Biochemist: The target is a bacterial RidA family protein: MSIERLETKQRMSRIVKHNGTIYLCGQVAADALTGIQEQTQTMLDKVESLLEQAGSDKEHILSATIYIRDMKDFAAMNEVWDAWVPEGFAPARACVEARMARAELLVEISVIAAEK

The starting binder is a nanobody: DVQLVESGGGLVQPGGSLRLSCAASGRTISKDIVGWFRQAPGKEREFVVAIWPQGFTSDAVSLEGRFTISRDNAKNTVYLQINSLRPEDTAVYYCASFPYRPYYTSRNAEYYDYWGQGTLVTVSS

A model of the two together, with the target as the first chain:
Amino acid sequence: MSIERLETKQRMSRIVKHNGTIYLCGQVAADALTGIQEQTQTMLDKVESLLEQAGSDKEHILSATIYIRDMKDFAAMNEVWDAWVPEGFAPARACVEARMARAELLVEISVIAAEK
Amino acid sequence: DVQLVESGGGLVQPGGSLRLSCAASGRTISKDIVGWFRQAPGKEREFVVAIWPQGFTSDAVSLEGRFTISRDNAKNTVYLQINSLRPEDTAVYYCASFPYRPYYTSRNAEYYDYWGQGTLVTVSS
């Protein structure tokens, strides 16, 4: 019923919950001066941590939109993604090319999940 | 009783290649992130490249792919192939490792639990 906002800052909340649905703010790498695979891994580590904090997990992801700076990195990013996704629980995923807020960012993800 | 021992350093000509080795004892490093760092005289230590247990790698963007890391788990050893050597690559090269942990990034030297004593690479000018 009510909207719950966690870790709210002036520009955004890191987690928004409403009616059993969880919306994460965009997640990026812990260290943007690393290559695409480390950026992807640390980005997904952050997603998993926020899902746990919100009462969810990676088996309950509904939608994942991946923004990638250059499609040349698509295969390398997918190696990390494919190892991370639980068998049988792949979310509805899109991956599109986009320019992100900082030039060194190679990948970003927007996640919507269900509560457990 | 954990040791990382680097070898393979030496004097090389510009444009040449070298292969450094990092042999581990006292601990199996196949489940570790293993990284190479370097330190030139009078400069800060800098990250070069790392390899994950899953086999993927991360390198310093400024080195433009001239540094390639590989792993031989049967020998408990990690290698650094350095190609197209330049005088500015002259440094002591250190091998380091830590067990994979979520959120821990390969470039942060503070996360590495085990360090070798280093091997000197000198590129003549």
């Amino acid at each position: 019923m009510s909207i719950e906002r966690l870790e709210t800052k002036q520009r955004m909340s890191r987690i928004v919950k409403h009616n059993g649905t969880i919306y994460l703010c965009g997640q990026v790498a812990a260290d943007a001066l690393t290559g695409i695979q480390e950026q992807t891994q640390t980005m997904l580590d952050k997603v998993e941590s926020l899902l746990e904090q919100a009462g969810s997990d990676k088996e309950h992801i509904l939608s994942a939109t991946i923004y990638i700076r250059d499609m040349k990195d698509f295969a390398a990013m997918n190696e990390v993604w494919d190892a991370w996704v639980p068998e049988g629980f792949a979310p509805a995923r899109a991956c599109v090319e986009a320019r992100m807020a900082r030039a060194e960012l190679l990948v970003e993800i927007s996640v919507i999940a269900a509560e457990k | 009783d954990v040791q990382l021992v680097e070898s393979g350093g030496g004097l090389v000509q510009p444009g040449g290649s070298l292969r450094l080795s990092c042999a581990a004892s006292g601990r199996t490093i196949s489940k570790d992130i293993v990284g190479w760092f370097r330190q030139a005289p009078g400069k800060e230590r800098e990250f070069v490249v790392a390899i994950w247990p899953q086999g993927f790698t991360s390198d310093a963007v400024s080195l433009e792919g001239r540094f390639t890391i590989s792993r031989d788990n049967a020998k408990n050893t990690v290698y650094l192939q350095i190609n197209s050597l330049r005088p500015e690559d002259t440094a002591v090269y250190y091998c380091a490792s830590f067990p994979y942990r979520p959120y821990y990034t390969s470039r942060n030297a503070e996360y590495y639990d085990y360090w070798g004593q280093g091997t000197l690479v000198t590129v003549s000018s």

Structural biologist: Every structure and binding outcome we discuss comes from a prediction model, not from measurement.

Biochemist: Numbering each chain sequentially, with no antibody scheme, what does F56->Q in the binder's CDR2 do?

Structural biologist: It is expected to reduce affinity greatly. The phenylalanine lies against Q37 and V80, both in target helices, whereas with glutamine the nanobody cannot be placed reliably. A flexible polar amide is probably a poor substitute for a ring covering valine. The starting design stays.

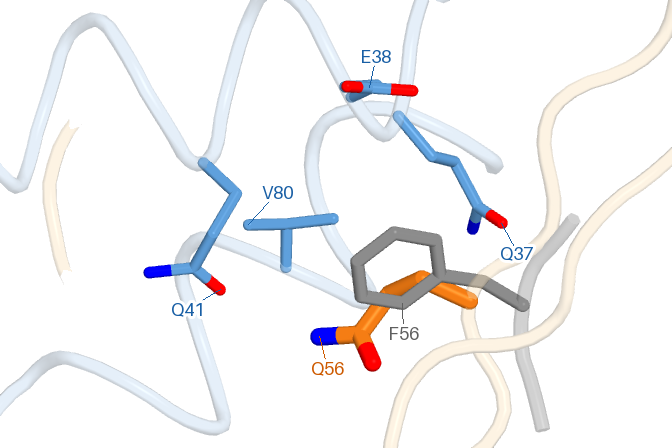
Binder change F56->Q, with the old side chain in gray, the new one in orange and target residues Q37, E38, Q41 and V80 in blue. Only one of the repeated predictions is pictured each time, with dashes for its possible hydrogen bonds; the text follows the consensus of the predictions, so the two can differ.

Biochemist: What about F56->W together with Y103->E in CDR3?

Structural biologist: The pair is predicted to be beneficial. Tryptophan covers target Q37 and V80 with a larger ring system. Glutamate keeps the backbone hydrogen bond to target D45 and still rests against D45 and K46, but gives up the tyrosine's contacts with S49. Binder W52 also gains contact with target Q41. Neither change can be credited alone, and both enter the best design so far.

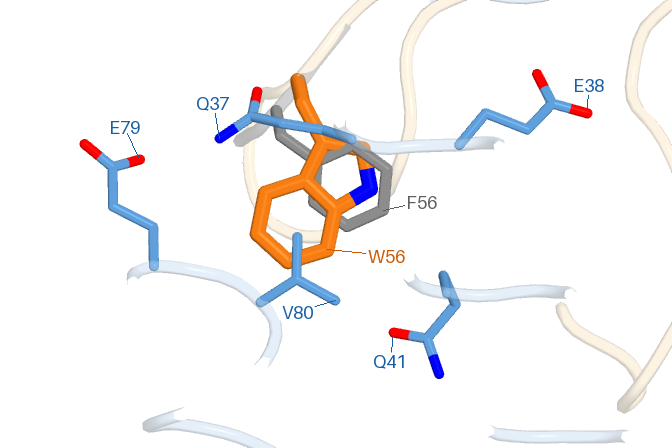
Binder change F56->W, with target Q37, E38, Q41, E79 and V80.

Biochemist: From there, how does W56->L fare?

Structural biologist: It is predicted to be strongly deleterious. With leucine replacing the ring that meets target Q37 and V80, no dependable binding arrangement emerges. Leucine is hydrophobic too, so the site seems to need the breadth or flatness of an aromatic ring. Tryptophan stays.

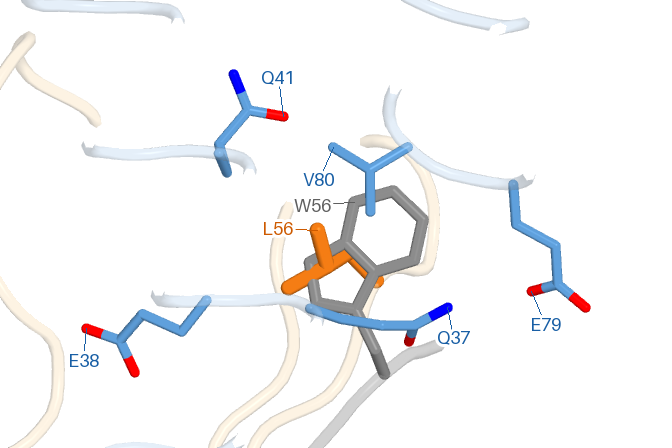
Binder change W56->L, with target Q37, E38, Q41, E79 and V80.

Biochemist: And W52->Y, at the other CDR2 tryptophan?

Structural biologist: That is expected to reduce affinity sharply. Binder W52 leans on E38 and Q41 along a target helix, and the tyrosine design has no trustworthy placement. Tyrosine is aromatic, but its single ring may fail to span both residues as the fused rings do. W52 is kept.

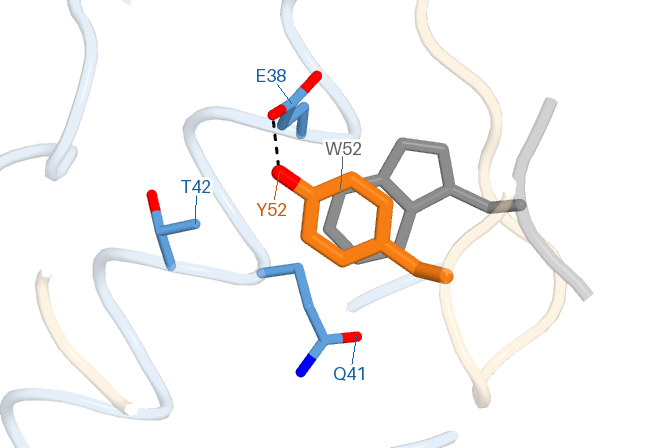
Binder change W52->Y beside target E38, Q41 and T42.

Biochemist: What happens with W56->E and S58->Y, both in CDR2?

Structural biologist: Together they are predicted to be highly deleterious. Beforehand, the tryptophan covers target Q37 and V80 and the serine hydrogen-bonds to target E38; afterwards, the binding geometry is uncertain. Glutamate puts negative charge near an acidic surface, and tyrosine could crowd the serine's spot, but their effects cannot be separated. Neither is adopted.

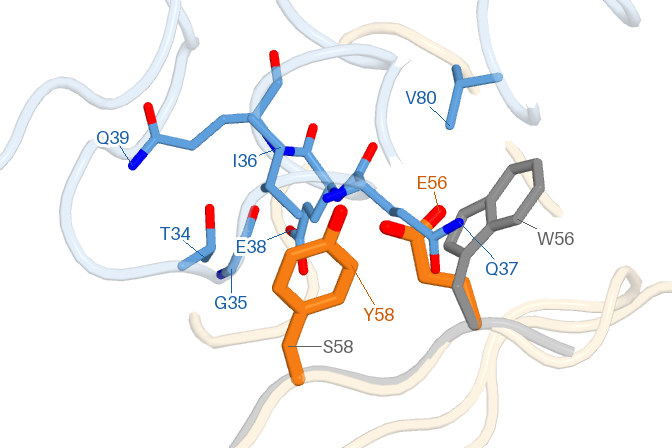
Binder changes W56->E and S58->Y, laid onto the earlier design's pose, with target residues including G35, Q37, E38 and V80.

Biochemist: In CDR3, what does Y100->R do?

Structural biologist: It is expected to enhance affinity. Tyrosine hydrogen-bonds to target Q41 and D45 and lies against Q41. Arginine still lies against that glutamine and forms a salt bridge with the aspartate, while binder W56 picks up a contact with target Q41. A long, positive side chain plausibly suits this acidic stretch of helix. This becomes the best design so far.

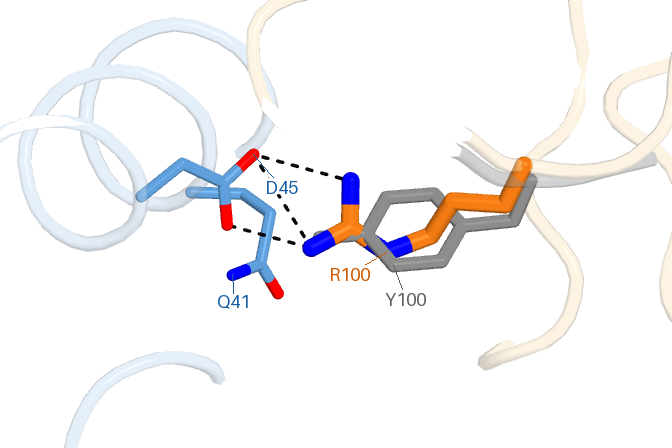
Binder change Y100->R beside target Q41 and D45.

Biochemist: How about R107->K, further along that loop?

Structural biologist: This one is predicted to be strongly deleterious. Arginine forms a salt bridge with D31 in a target loop and rests on L33 and T34. Lysine touches target T34 and hydrogen-bonds to the L33 backbone, but makes no salt bridge. Binder W52 also loses a hydrogen bond to target E38. Charge alone appears insufficient without arginine's reach and broad guanidinium group, and R107 remains.

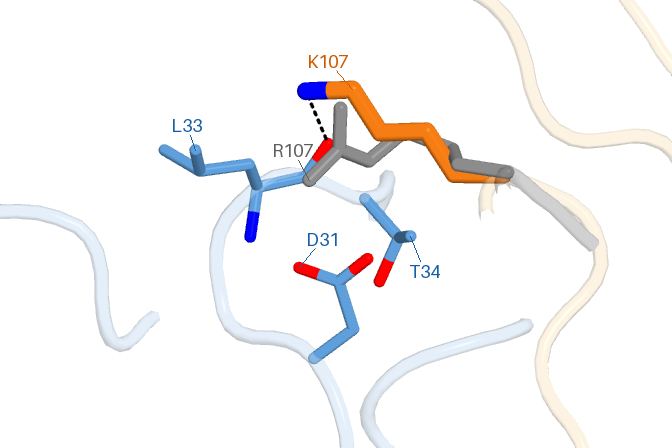
Binder change R107->K beside target D31, L33 and T34.

Biochemist: What is the result of R100->S?

Structural biologist: It is expected to reduce affinity by a wide margin. Serine, presumably too short, makes no lasting contact where arginine reaches target Q41 and D45. Binder W56 gains contact with target E38, but binder W52 loses its hydrogen bond there. At target D45, both the packing of binder P102 and the backbone hydrogen bond of binder E103 disappear, suggesting that arginine helps seat the loop. It stays.

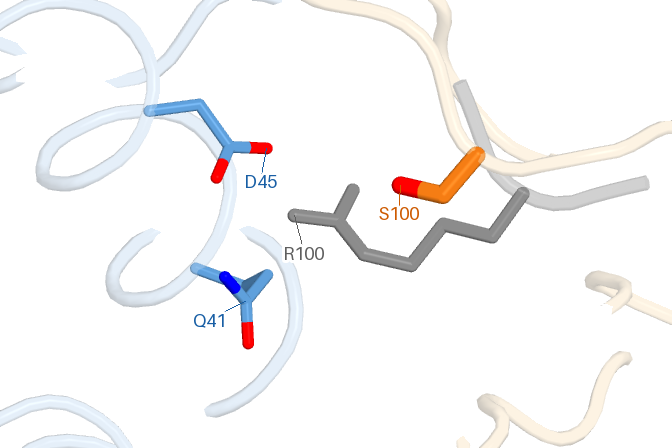
Binder change R100->S, with target Q41 and D45.

Biochemist: And W56->K in CDR2?

Structural biologist: Lysine is predicted to be severely deleterious. The tryptophan spans target Q37, Q41 and V80, and without it the model finds no convincing complex. Despite the acidic residues nearby, a slender positive chain apparently cannot replace an aromatic face. The best design so far is unchanged.

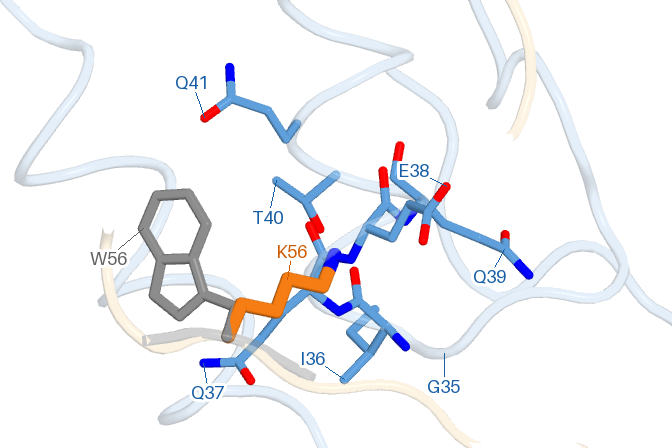
Binder change W56->K, laid onto the earlier design's pose, with target residues G35 through Q41.

Biochemist: What does Y104->L in CDR3 bring?

Structural biologist: It is predicted to be beneficial, and it is carried forward. Both side chains only graze target T42, so direct contacts do not explain the gain. Elsewhere, binder S58 now rests on target T34 and hydrogen-bonds to the G35 backbone, which may reflect a small shift in how the loops settle.

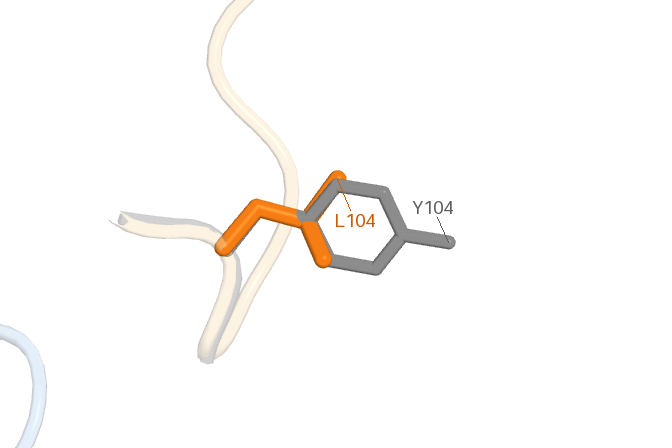
Binder change Y104->L, with no target residue close enough to draw.

Biochemist: How does T57->I in CDR2 compare with that design?

Structural biologist: It is expected to enhance affinity and joins the best design so far. Threonine and isoleucine alike just brush target G35. The swap preserves a branched side chain while removing a hydroxyl, but the contacts offer no explanation for the improvement.

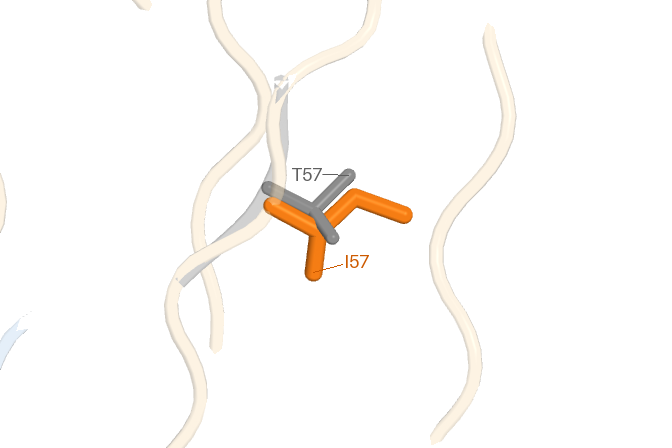
Binder change T57->I, with no target residue near enough to show.

Biochemist: What if R100->Y restores the original residue there?

Structural biologist: That is expected to reduce affinity substantially. Tyrosine offers only a hydrogen bond to target D45, in place of arginine's salt bridge and its contact with target Q41. Alongside the serine result, this suggests that both length and positive charge matter. Arginine is retained.

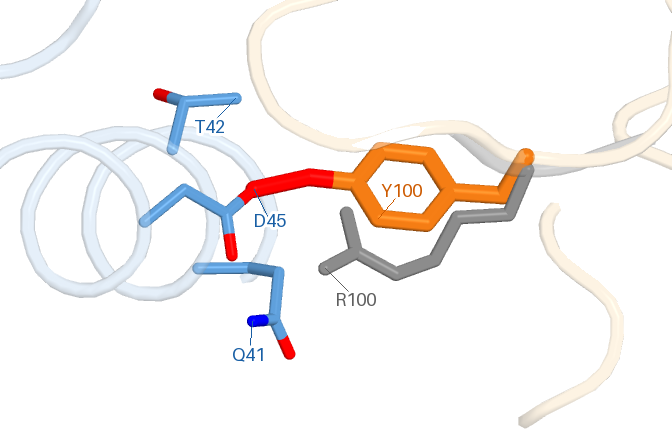
Binder change R100->Y beside target Q41, T42 and D45.

Biochemist: And reverting with W56->F and E103->Y together?

Structural biologist: The reversal is predicted to be strongly deleterious. Tryptophan by now hydrogen-bonds to target E79 as well as covering Q37, Q41 and V80; phenylalanine, lacking a ring NH, keeps only Q37 and V80. Tyrosine regains target S49 and keeps K46 and the backbone hydrogen bond to D45, but no longer packs against that aspartate. Binder Q54 gains a hydrogen bond to target Q41, while binder S58 lets go of target T34 and G35. W56 and E103 stay, their separate contributions still unknown.

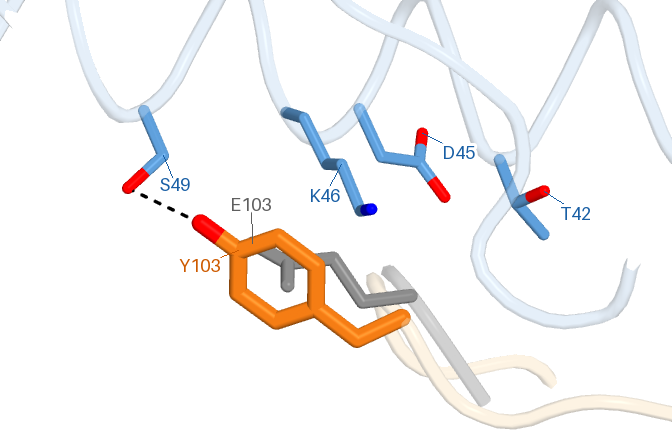
Binder change E103->Y, with target T42, D45, K46 and S49.

Biochemist: What about I57->P in CDR2 with T105->N in CDR3?

Structural biologist: They are expected to reduce affinity greatly. Proline loses isoleucine's faint touch on target G35, and neighboring binder S58 loses its contacts with target T34 and G35. Asparagine meets only target D31, where threonine also meets A30. Proline may distort the backbone, or threonine's methyl group may be missed, but this design cannot distinguish them. Both changes are dropped.

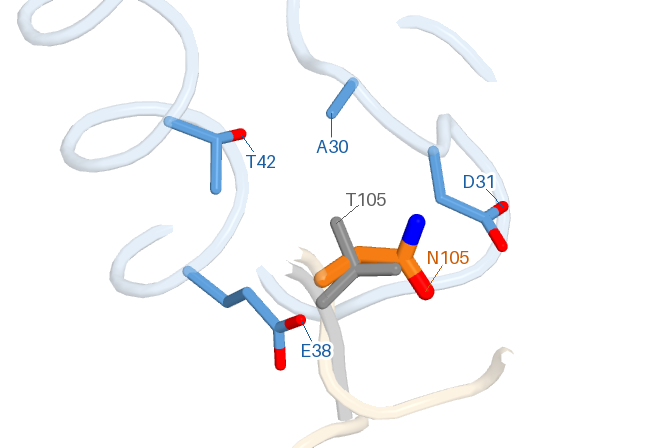
Binder change T105->N, with target A30, D31, E38 and T42.

Biochemist: How does R107->K fare in the current background?

Structural biologist: Again it is predicted to be highly deleterious. Lysine keeps target T34 and bonds to the L33 backbone, but lacks arginine's salt bridge to D31. Binder W56 also loses its hydrogen bond to target E79, and binder S58 its hold on target T34 and G35. The same outcome in two backgrounds supports a specific need for arginine, which stays.

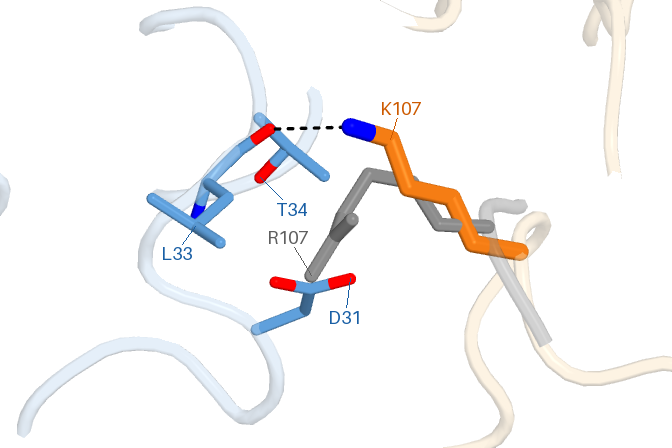
Binder change R107->K, with target D31, L33 and T34.

Biochemist: And W52->R in CDR2 with P102->I in CDR3?

Structural biologist: This combination is expected to reduce affinity steeply and is not kept. The tryptophan hydrogen-bonds to target E38 and lies across E38 and Q41, while the proline sits against target D45. With both replaced, the nanobody has no reliable position. Losing the aromatic surface, proline's restraint on the loop, or both could be responsible.

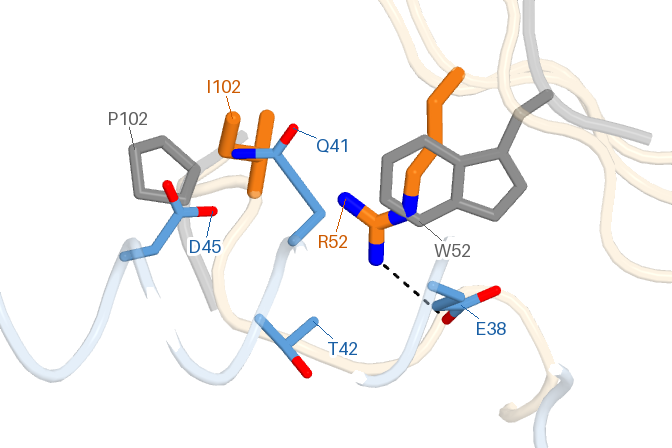
Binder changes W52->R and P102->I, with target E38, Q41, T42 and D45.

Biochemist: Which design is best overall?

Structural biologist: The one carrying F56->W, T57->I, Y100->R, Y103->E and Y104->L. Together these are expected to enhance affinity greatly over the start, and the interface is modelled with confidence. Its sequence is: DVQLVESGGGLVQPGGSLRLSCAASGRTISKDIVGWFRQAPGKEREFVVAIWPQGWISDAVSLEGRFTISRDNAKNTVYLQINSLRPEDTAVYYCASFPRRPELTSRNAEYYDYWGQGTLVTVSS

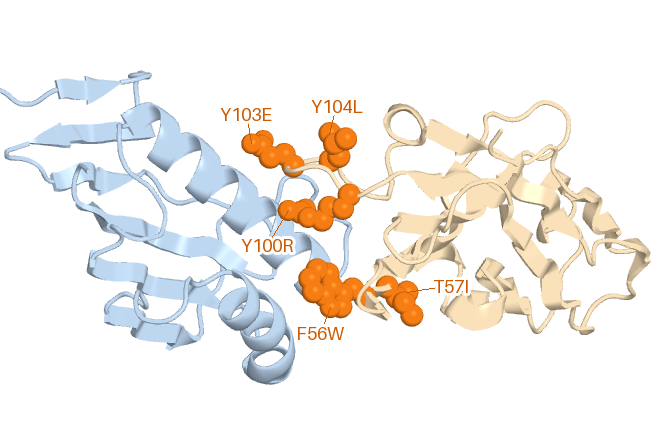
The whole final complex, with the target in pale blue, the binder in pale orange and side chains that differ from the start as orange spheres.

Biochemist: So what does this target want from a binder?

Structural biologist: In CDR2, the predictions favor broad aromatic side chains that can also donate hydrogen bonds: W52 over target E38 and Q41, and W56 over target Q37, Q41 and V80, reaching E79. In CDR3 they favor arginines facing aspartates, R100 for target D45 and R107 for target D31.

Small hydroxyl-bearing binder residues fill in, with S58 and S106 hydrogen-bonding to target E38 and T105 resting on target A30 and D31. Binder P102 and E103 meet target D45. None of these is changed alone, so their individual requirements are less certain. At the binder's margins, I57 and L104 are favored for unclear reasons.

The predictions argue against nonaromatic residues at binder position 56, tyrosine at 52, serine or tyrosine at 100, and lysine at 107. At these positions, even a chemically similar replacement can carry a large predicted cost.